Scientist: A tryptophan on a strand of the target, with another nearby, marks the site where this nanobody sits. The target is the cupin domain-containing (S)-ureidoglycine aminohydrolase protein from Alphaproteobacteria.

Target sequence: MTNLLAIDANPSMEPELGSPRPERVIEGDPKNKSWDIEATADNKVTSGVWEVEPGAWNVVKDSWEFMTIISGHSELIEDGGETIVLKPGISCVMRPGFRGVWRVHETTRKFWVIYDADALPANAAG

Starting nanobody: QVQLVESGGGLVQAGGSLRLSCAASGITVSKYLMAWYRQDPGKQRALVARIGKNGVTYYDDSVKGRFTISRDNAKNTVHLQMNSLKPEDTAVYYCNARHYIMGDNYWGQGTQVTVSS

A model of the two together, with the target as the first chain:
Amino acid sequence: MTNLLAIDANPSMEPELGSPRPERVIEGDPKNKSWDIEATADNKVTSGVWEVEPGAWNVVKDSWEFMTIISGHSELIEDGGETIVLKPGISCVMRPGFRGVWRVHETTRKFWVIYDADALPANAAG
Amino acid sequence: QVQLVESGGGLVQAGGSLRLSCAASGITVSKYLMAWYRQDPGKQRALVARIGKNGVTYYDDSVKGRFTISRDNAKNTVHLQMNSLKPEDTAVYYCNARHYIMGDNYWGQGTQVTVSS
């Protein structure tokens, strides 16, 4: 066991294949690949590599995510707000409560880190 | 349509055991961060146990060594084996599924666990 882990933009392991839930898809068929590489012992922090094909879907975030774009061209469009153009070298944060659209123009790949600090869903306090 | 249906709760004497089950439909449990939460009257839900996609488990300190979360991918179910139960374990237990990246977050309706002294 080691305390240092490198995450390669082109992981050698097999990815998990997926897609947005059908009801969230706006355009195209944005299939994705996920490489889940790191998880802390409490699974509150996870990270890896993710890639998505052209298309668009409605994004819902209930966790905190930092991501850095490795390749491709996309837009992240917040409901009622700003648009961030996602190209290689761009990093951004999606905070819990983010709602918007991810529109993929060219297959987009990212490094990601997600922090899920025991967040409760909207009415969970009841 | 996504559903998480908990079962296996009930009344048990202190020191006893229960096995909770969460049957999922509309999602594949191996693709989600699966968890059990508990809720006491008038309080927010609290994490009890969690199992990640990679099989790594986490437990609240109050249940370590007594509870075990597991996943059965073939049956698309998640379990919570609850041993050495105490009256303090009395609560409604909820199954939770969260997709790390895509953000989907689902809850079951809960199952009551009551531990009598």

Numbering runs sequentially along each chain, without an antibody scheme. What is our evidence?

Colleague: Every structure and binding effect here is computed, and none is measured.

Scientist: The first candidate is Y106P, in the binder's CDR3, where the tyrosine only grazes target R21. Is it true, as I suspect, that it binds more poorly than the starting design?

Colleague: Yes, predicted binding is weaker. No reliable pose emerges. With so little contact to lose, proline may be disturbing the base of the loop.

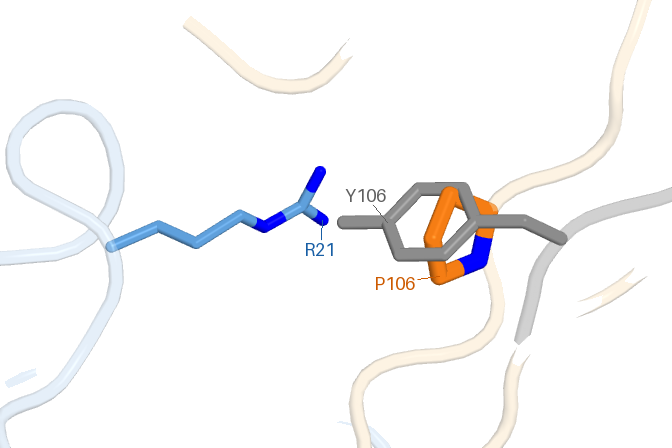
Y106P near target R21, with the old side chain gray, the new one orange and target residues blue. Throughout, dashed lines are the polar contacts of just the one model drawn; only those that persist from model to model count as bonds in the text.

Scientist: Binder L33, in CDR1, rests against target N43. Should L33P be considered a gain-of-binding change?

Colleague: No, it is predicted to lose binding. Its placement is uncertain, but proline lacks a backbone NH and could unsettle this end of CDR1.

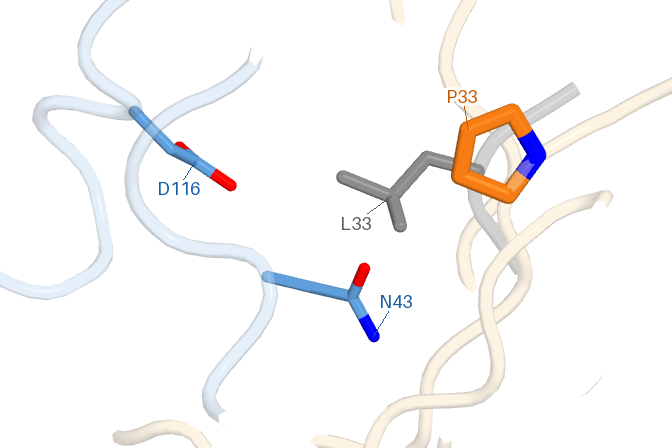
L33P with target N43 and D116.

Scientist: Binder I101, in CDR3, packs against target W50, W112 and I114. Verdict on I101L?

Colleague: Neutral in the prediction, so it is not kept. Leucine meets the same three residues, as suits a similarly sized hydrophobic side chain, though binder M102 slips off target W50.

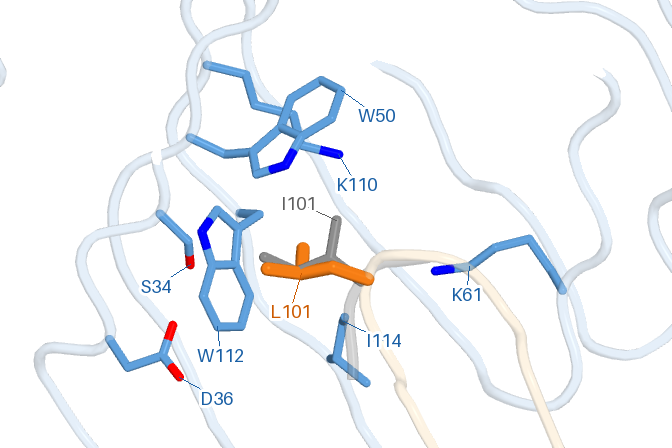
I101L with target W50, W112 and I114.

Scientist: Next door, M102 lies against target P20, W50 and W57, and its backbone hydrogen-bonds to target R24. How does binding shift, if at all, with M102N?

Colleague: It shifts sharply downward in the prediction. There is no dependable pose, but a short, polar asparagine probably cannot cover those rings as methionine does.

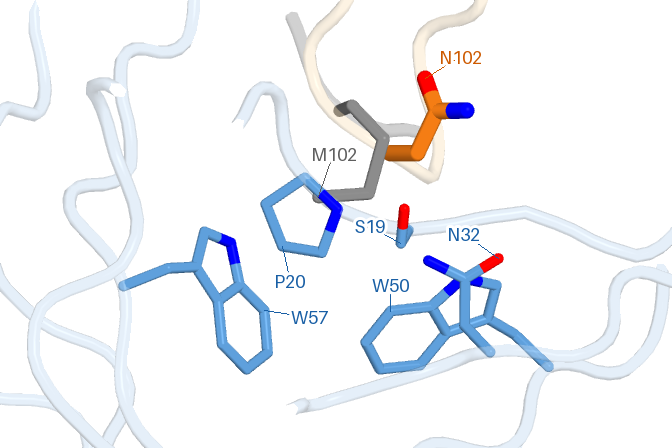
M102N with target P20, W50 and W57.

Scientist: Back to the leucine against target N43. What is the net effect of L33D?

Colleague: A predicted net loss, with no trustworthy pose. Charge near target D116 may be unwelcome, but since proline also scores a loss here, leucine's own shape may be what matters.

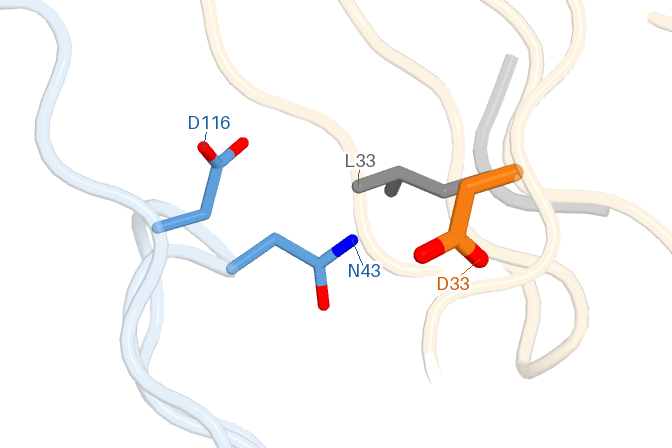
L33D with target N43 and D116.

Scientist: Binder Y100, in CDR3, leans on target T46. Am I right to think Y100P binds more poorly than the running best?

Colleague: No, it is predicted to bind more strongly, and becomes the running best. Proline only brushes target T46, K61, S63 and I114, and binder M102 loses its backbone bond to target R24. Those contacts don't explain the gain; perhaps proline holds the loop in a useful shape.

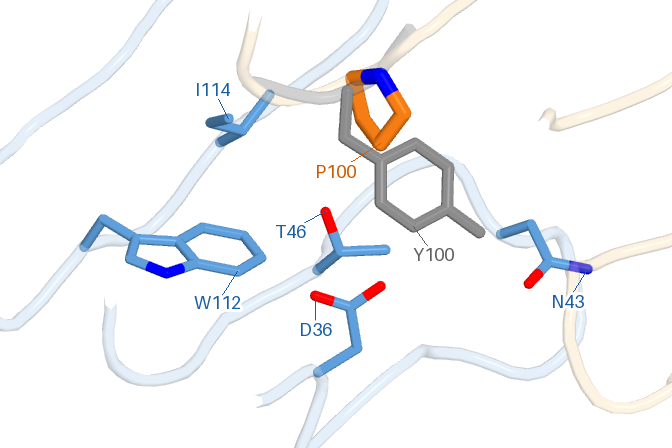
Y100P with target T46 and I114.

Scientist: Binder D104, also in CDR3, packs against target R21 and forms a salt bridge with R24. Does D104Y count as a gain-of-binding change?

Colleague: No, modelled binding is neutral, so aspartate stays. Tyrosine lies against both arginines and hydrogen-bonds to the R21 backbone, while binder R98 gains a salt bridge to target D62. These may offset the lost charge pair.

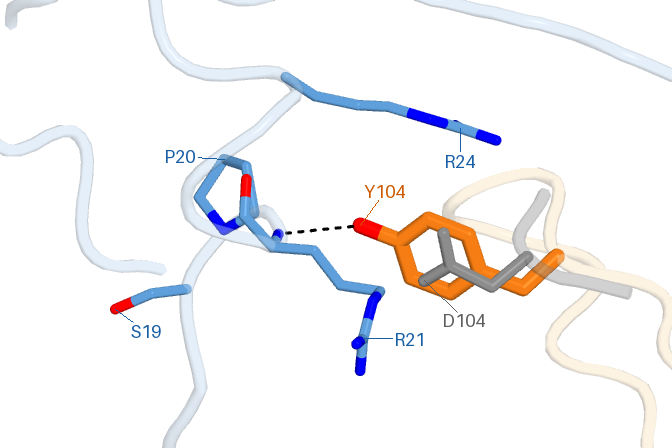
D104Y with target R21 and R24.

Scientist: Now the proline that skims target T46, K61, S63 and I114. Verdict on P100W?

Colleague: Detrimental, by prediction. Tryptophan packs against target S63, I114 and D116 and makes a backbone bond to K61, but binder I101 loses its own bond to K61. With proline ahead of both aromatics, loop shape seems to outweigh added surface.

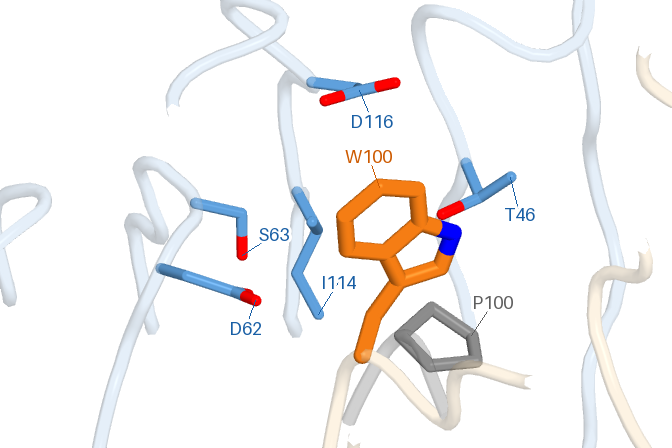
P100W with target S63, I114 and D116.

Scientist: Returning to the aspartate beside target R21 and R24, which way does binding move with D104W, if at all?

Colleague: Far downward, as computed, and no convincing pose is found. Tyrosine gives up the charge without penalty, so tryptophan's greater bulk or lack of a hydroxyl is the likelier cause.

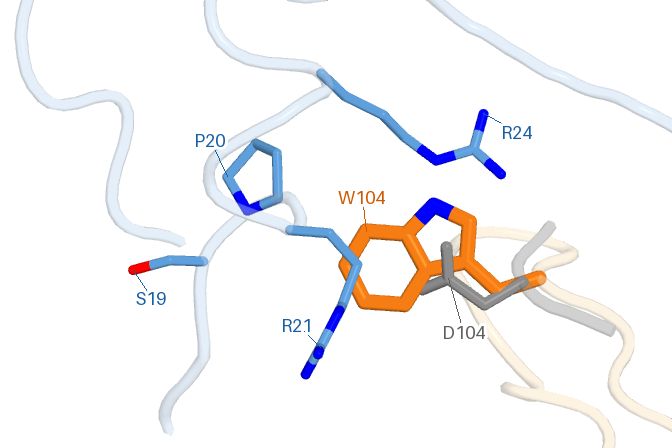
D104W laid onto the earlier design's pose, with target R21 and R24.

Scientist: With P100 present, binder I101 touches target W50, W112 and I114 and has that backbone bond to K61. What is the net effect of I101L now?

Colleague: A predicted net gain, making this the running best. Leucine keeps all those contacts, binder P100 settles against target I114 and bonds to K61 through its backbone, and binder L33 meets target N43. The same change is neutral beside Y100, so its value appears to depend on the proline.

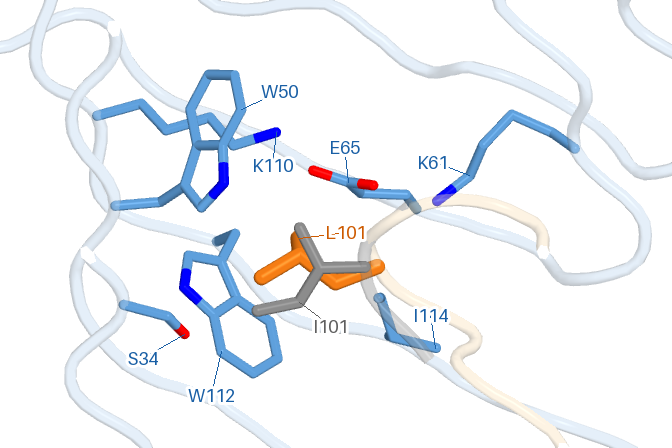
I101L with target W50, K61, W112 and I114.

Scientist: Here binder M102 contacts target P20 and W50, and its backbone again bonds to R24. Is it true that M102W binds more poorly than the running best?

Colleague: Yes, according to the prediction. Tryptophan retains the backbone bond but trades both packing partners for target G18. Binder L101 also loses its bond to target K61, and binder K31 leaves target E16. The spot seems to need a slim, flexible hydrophobic chain.

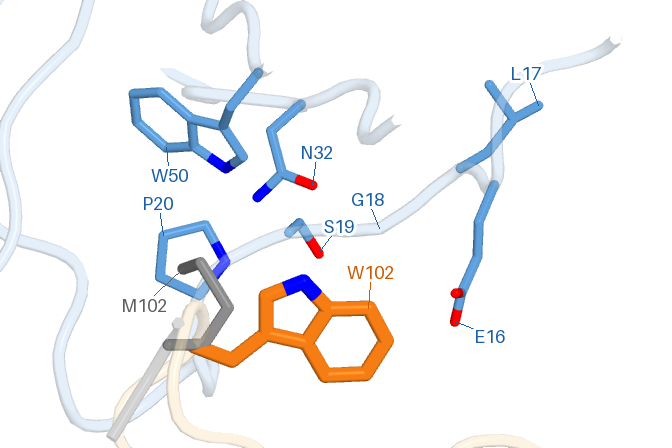
M102W with target G18, P20 and W50.

Scientist: In CDR2, binder V56 touches target A41 and makes a backbone hydrogen bond to N43. Is V56Q a gain-of-binding change?

Colleague: No, expected binding is about the same, and valine stays. Glutamine hardly reaches either residue, which suggests these contacts contribute little.

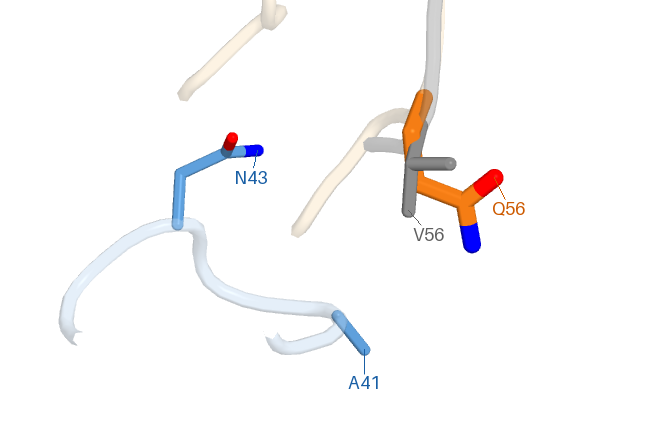
V56Q with target A41 and N43.

Scientist: Nearby, binder Y58 rests on target D42. Verdict on Y58N?

Colleague: Computed to be neutral, so tyrosine remains. Asparagine still touches D42 and hydrogen-bonds to the target's A41 backbone, while binder L33 and V56 lose their packing. Gains and losses plausibly cancel.

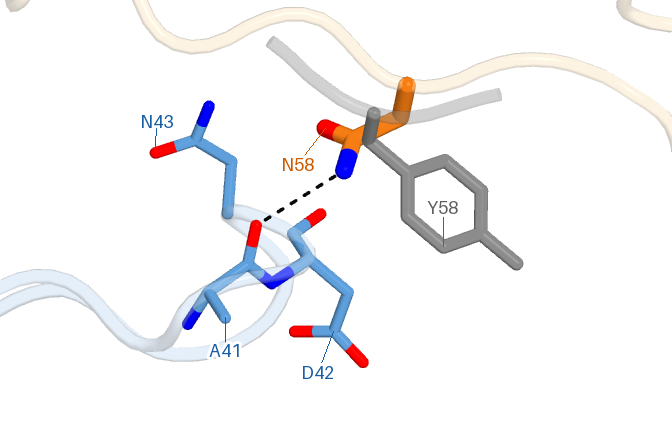
Y58N with target A41 and D42.

Scientist: Binder K31, in CDR1, lies against target E16. Can you tell me whether binding shifts with K31V?

Colleague: It shifts downward in the prediction. Valine still touches E16, so packing alone doesn't explain it. Lysine's positive charge probably helps beside the glutamate, even without a salt bridge.

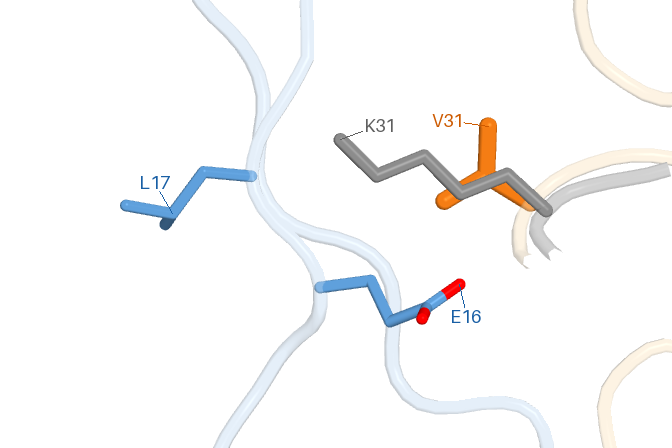
K31V with target E16 and L17.

Scientist: Binder L101 sits against target W50, W112 and I114, its backbone bonded to K61. What is the net effect of L101F?

Colleague: A large predicted loss. Phenylalanine reaches the same hydrophobic trio, but the K61 bond goes. Binder M102 also leaves target W50, and binder G26 loses its backbone bond to target R21. The ring is probably too big, displacing its neighbors.

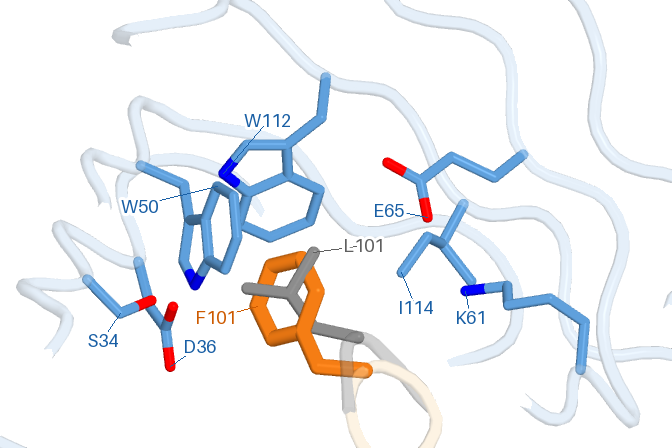
L101F with target W50, K61, W112 and I114.

Scientist: Binder R50, in CDR2, makes only glancing contact with target D42, N43, K44, D116 and D118. Is my hunch correct that R50K binds more poorly than the running best?

Colleague: No, it is predicted to bind more strongly, and is carried forward. Lysine forms a salt bridge with target D118, hydrogen-bonds to the D42 backbone and packs against N43. Binder framework residue Y37 gains a bond to the D118 backbone, though binder L33 and V56 lose packing. The compact amine seems to fit this acidic corner better than arginine's broad tip.

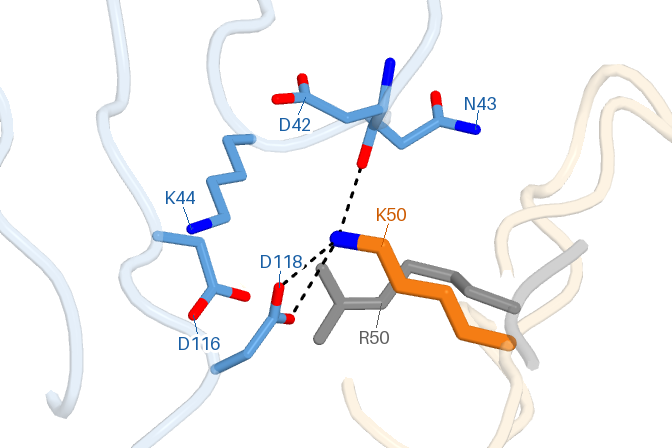
R50K with target D42, N43 and D118.

Scientist: Binder N105, in CDR3, hydrogen-bonds to target D62. Should N105R be considered a gain-of-binding change?

Colleague: No, it loses binding in the prediction, so asparagine stays. Arginine makes a salt bridge with D62 and binder M102 picks up target W57, but M102 loses its backbone bond to target R24. The longer side chain may pull the loop out of position, though the contacts leave this unclear.

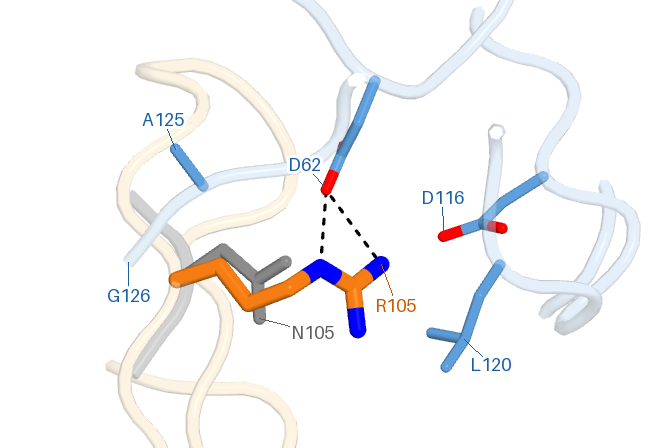
N105R with target D62.

Scientist: Which design comes out best overall?

Colleague: The one combining R50K, Y100P and I101L. Its predicted binding is far better than the starting design's, and its modelled interface is confident.

Final sequence: QVQLVESGGGLVQAGGSLRLSCAASGITVSKYLMAWYRQDPGKQRALVAKIGKNGVTYYDDSVKGRFTISRDNAKNTVHLQMNSLKPEDTAVYYCNARHPLMGDNYWGQGTQVTVSS

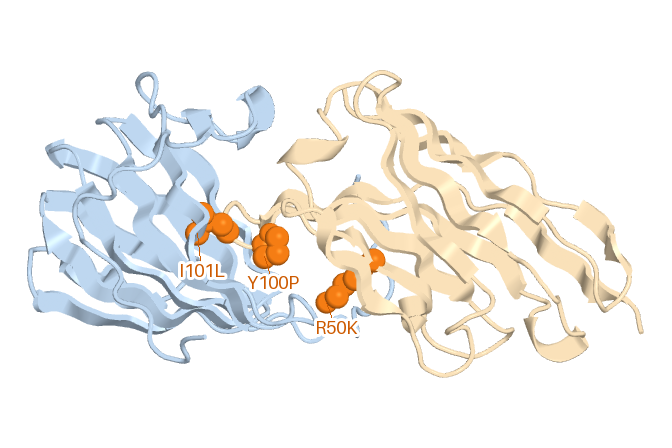
The final complex, with the target pale blue, the binder pale orange and the side chains that differ from the start as orange spheres.

Scientist: So what does this target want from a binder?

Colleague: The predictions favor a closely fitted hydrophobic CDR3 tip. That means proline at binder position 100, leucine at 101 against target W50, W112 and I114, and methionine at 102 against target P20 and W50, with backbone bonds to target K61 and R24.

Around that tip they favor complementary polar residues: lysine at binder position 50 for target D118, lysine at 31 beside target E16, asparagine at 105 for target D62, and aspartate or tyrosine at 104 against target R21 and R24. Binder K53 pairs with target E16 and D36, and binder R98 with target D116, though neither is varied. Binder positions 56 and 58 each tolerate the polar replacement tried.

The predictions disfavor tryptophan at binder positions 100, 102 and 104, phenylalanine at 101, asparagine at 102, valine at 31, arginine at 105, aspartate at 33, and proline at 33 or 106. Extra bulk or a new salt bridge appears to be a poor trade when it costs the loop its fit.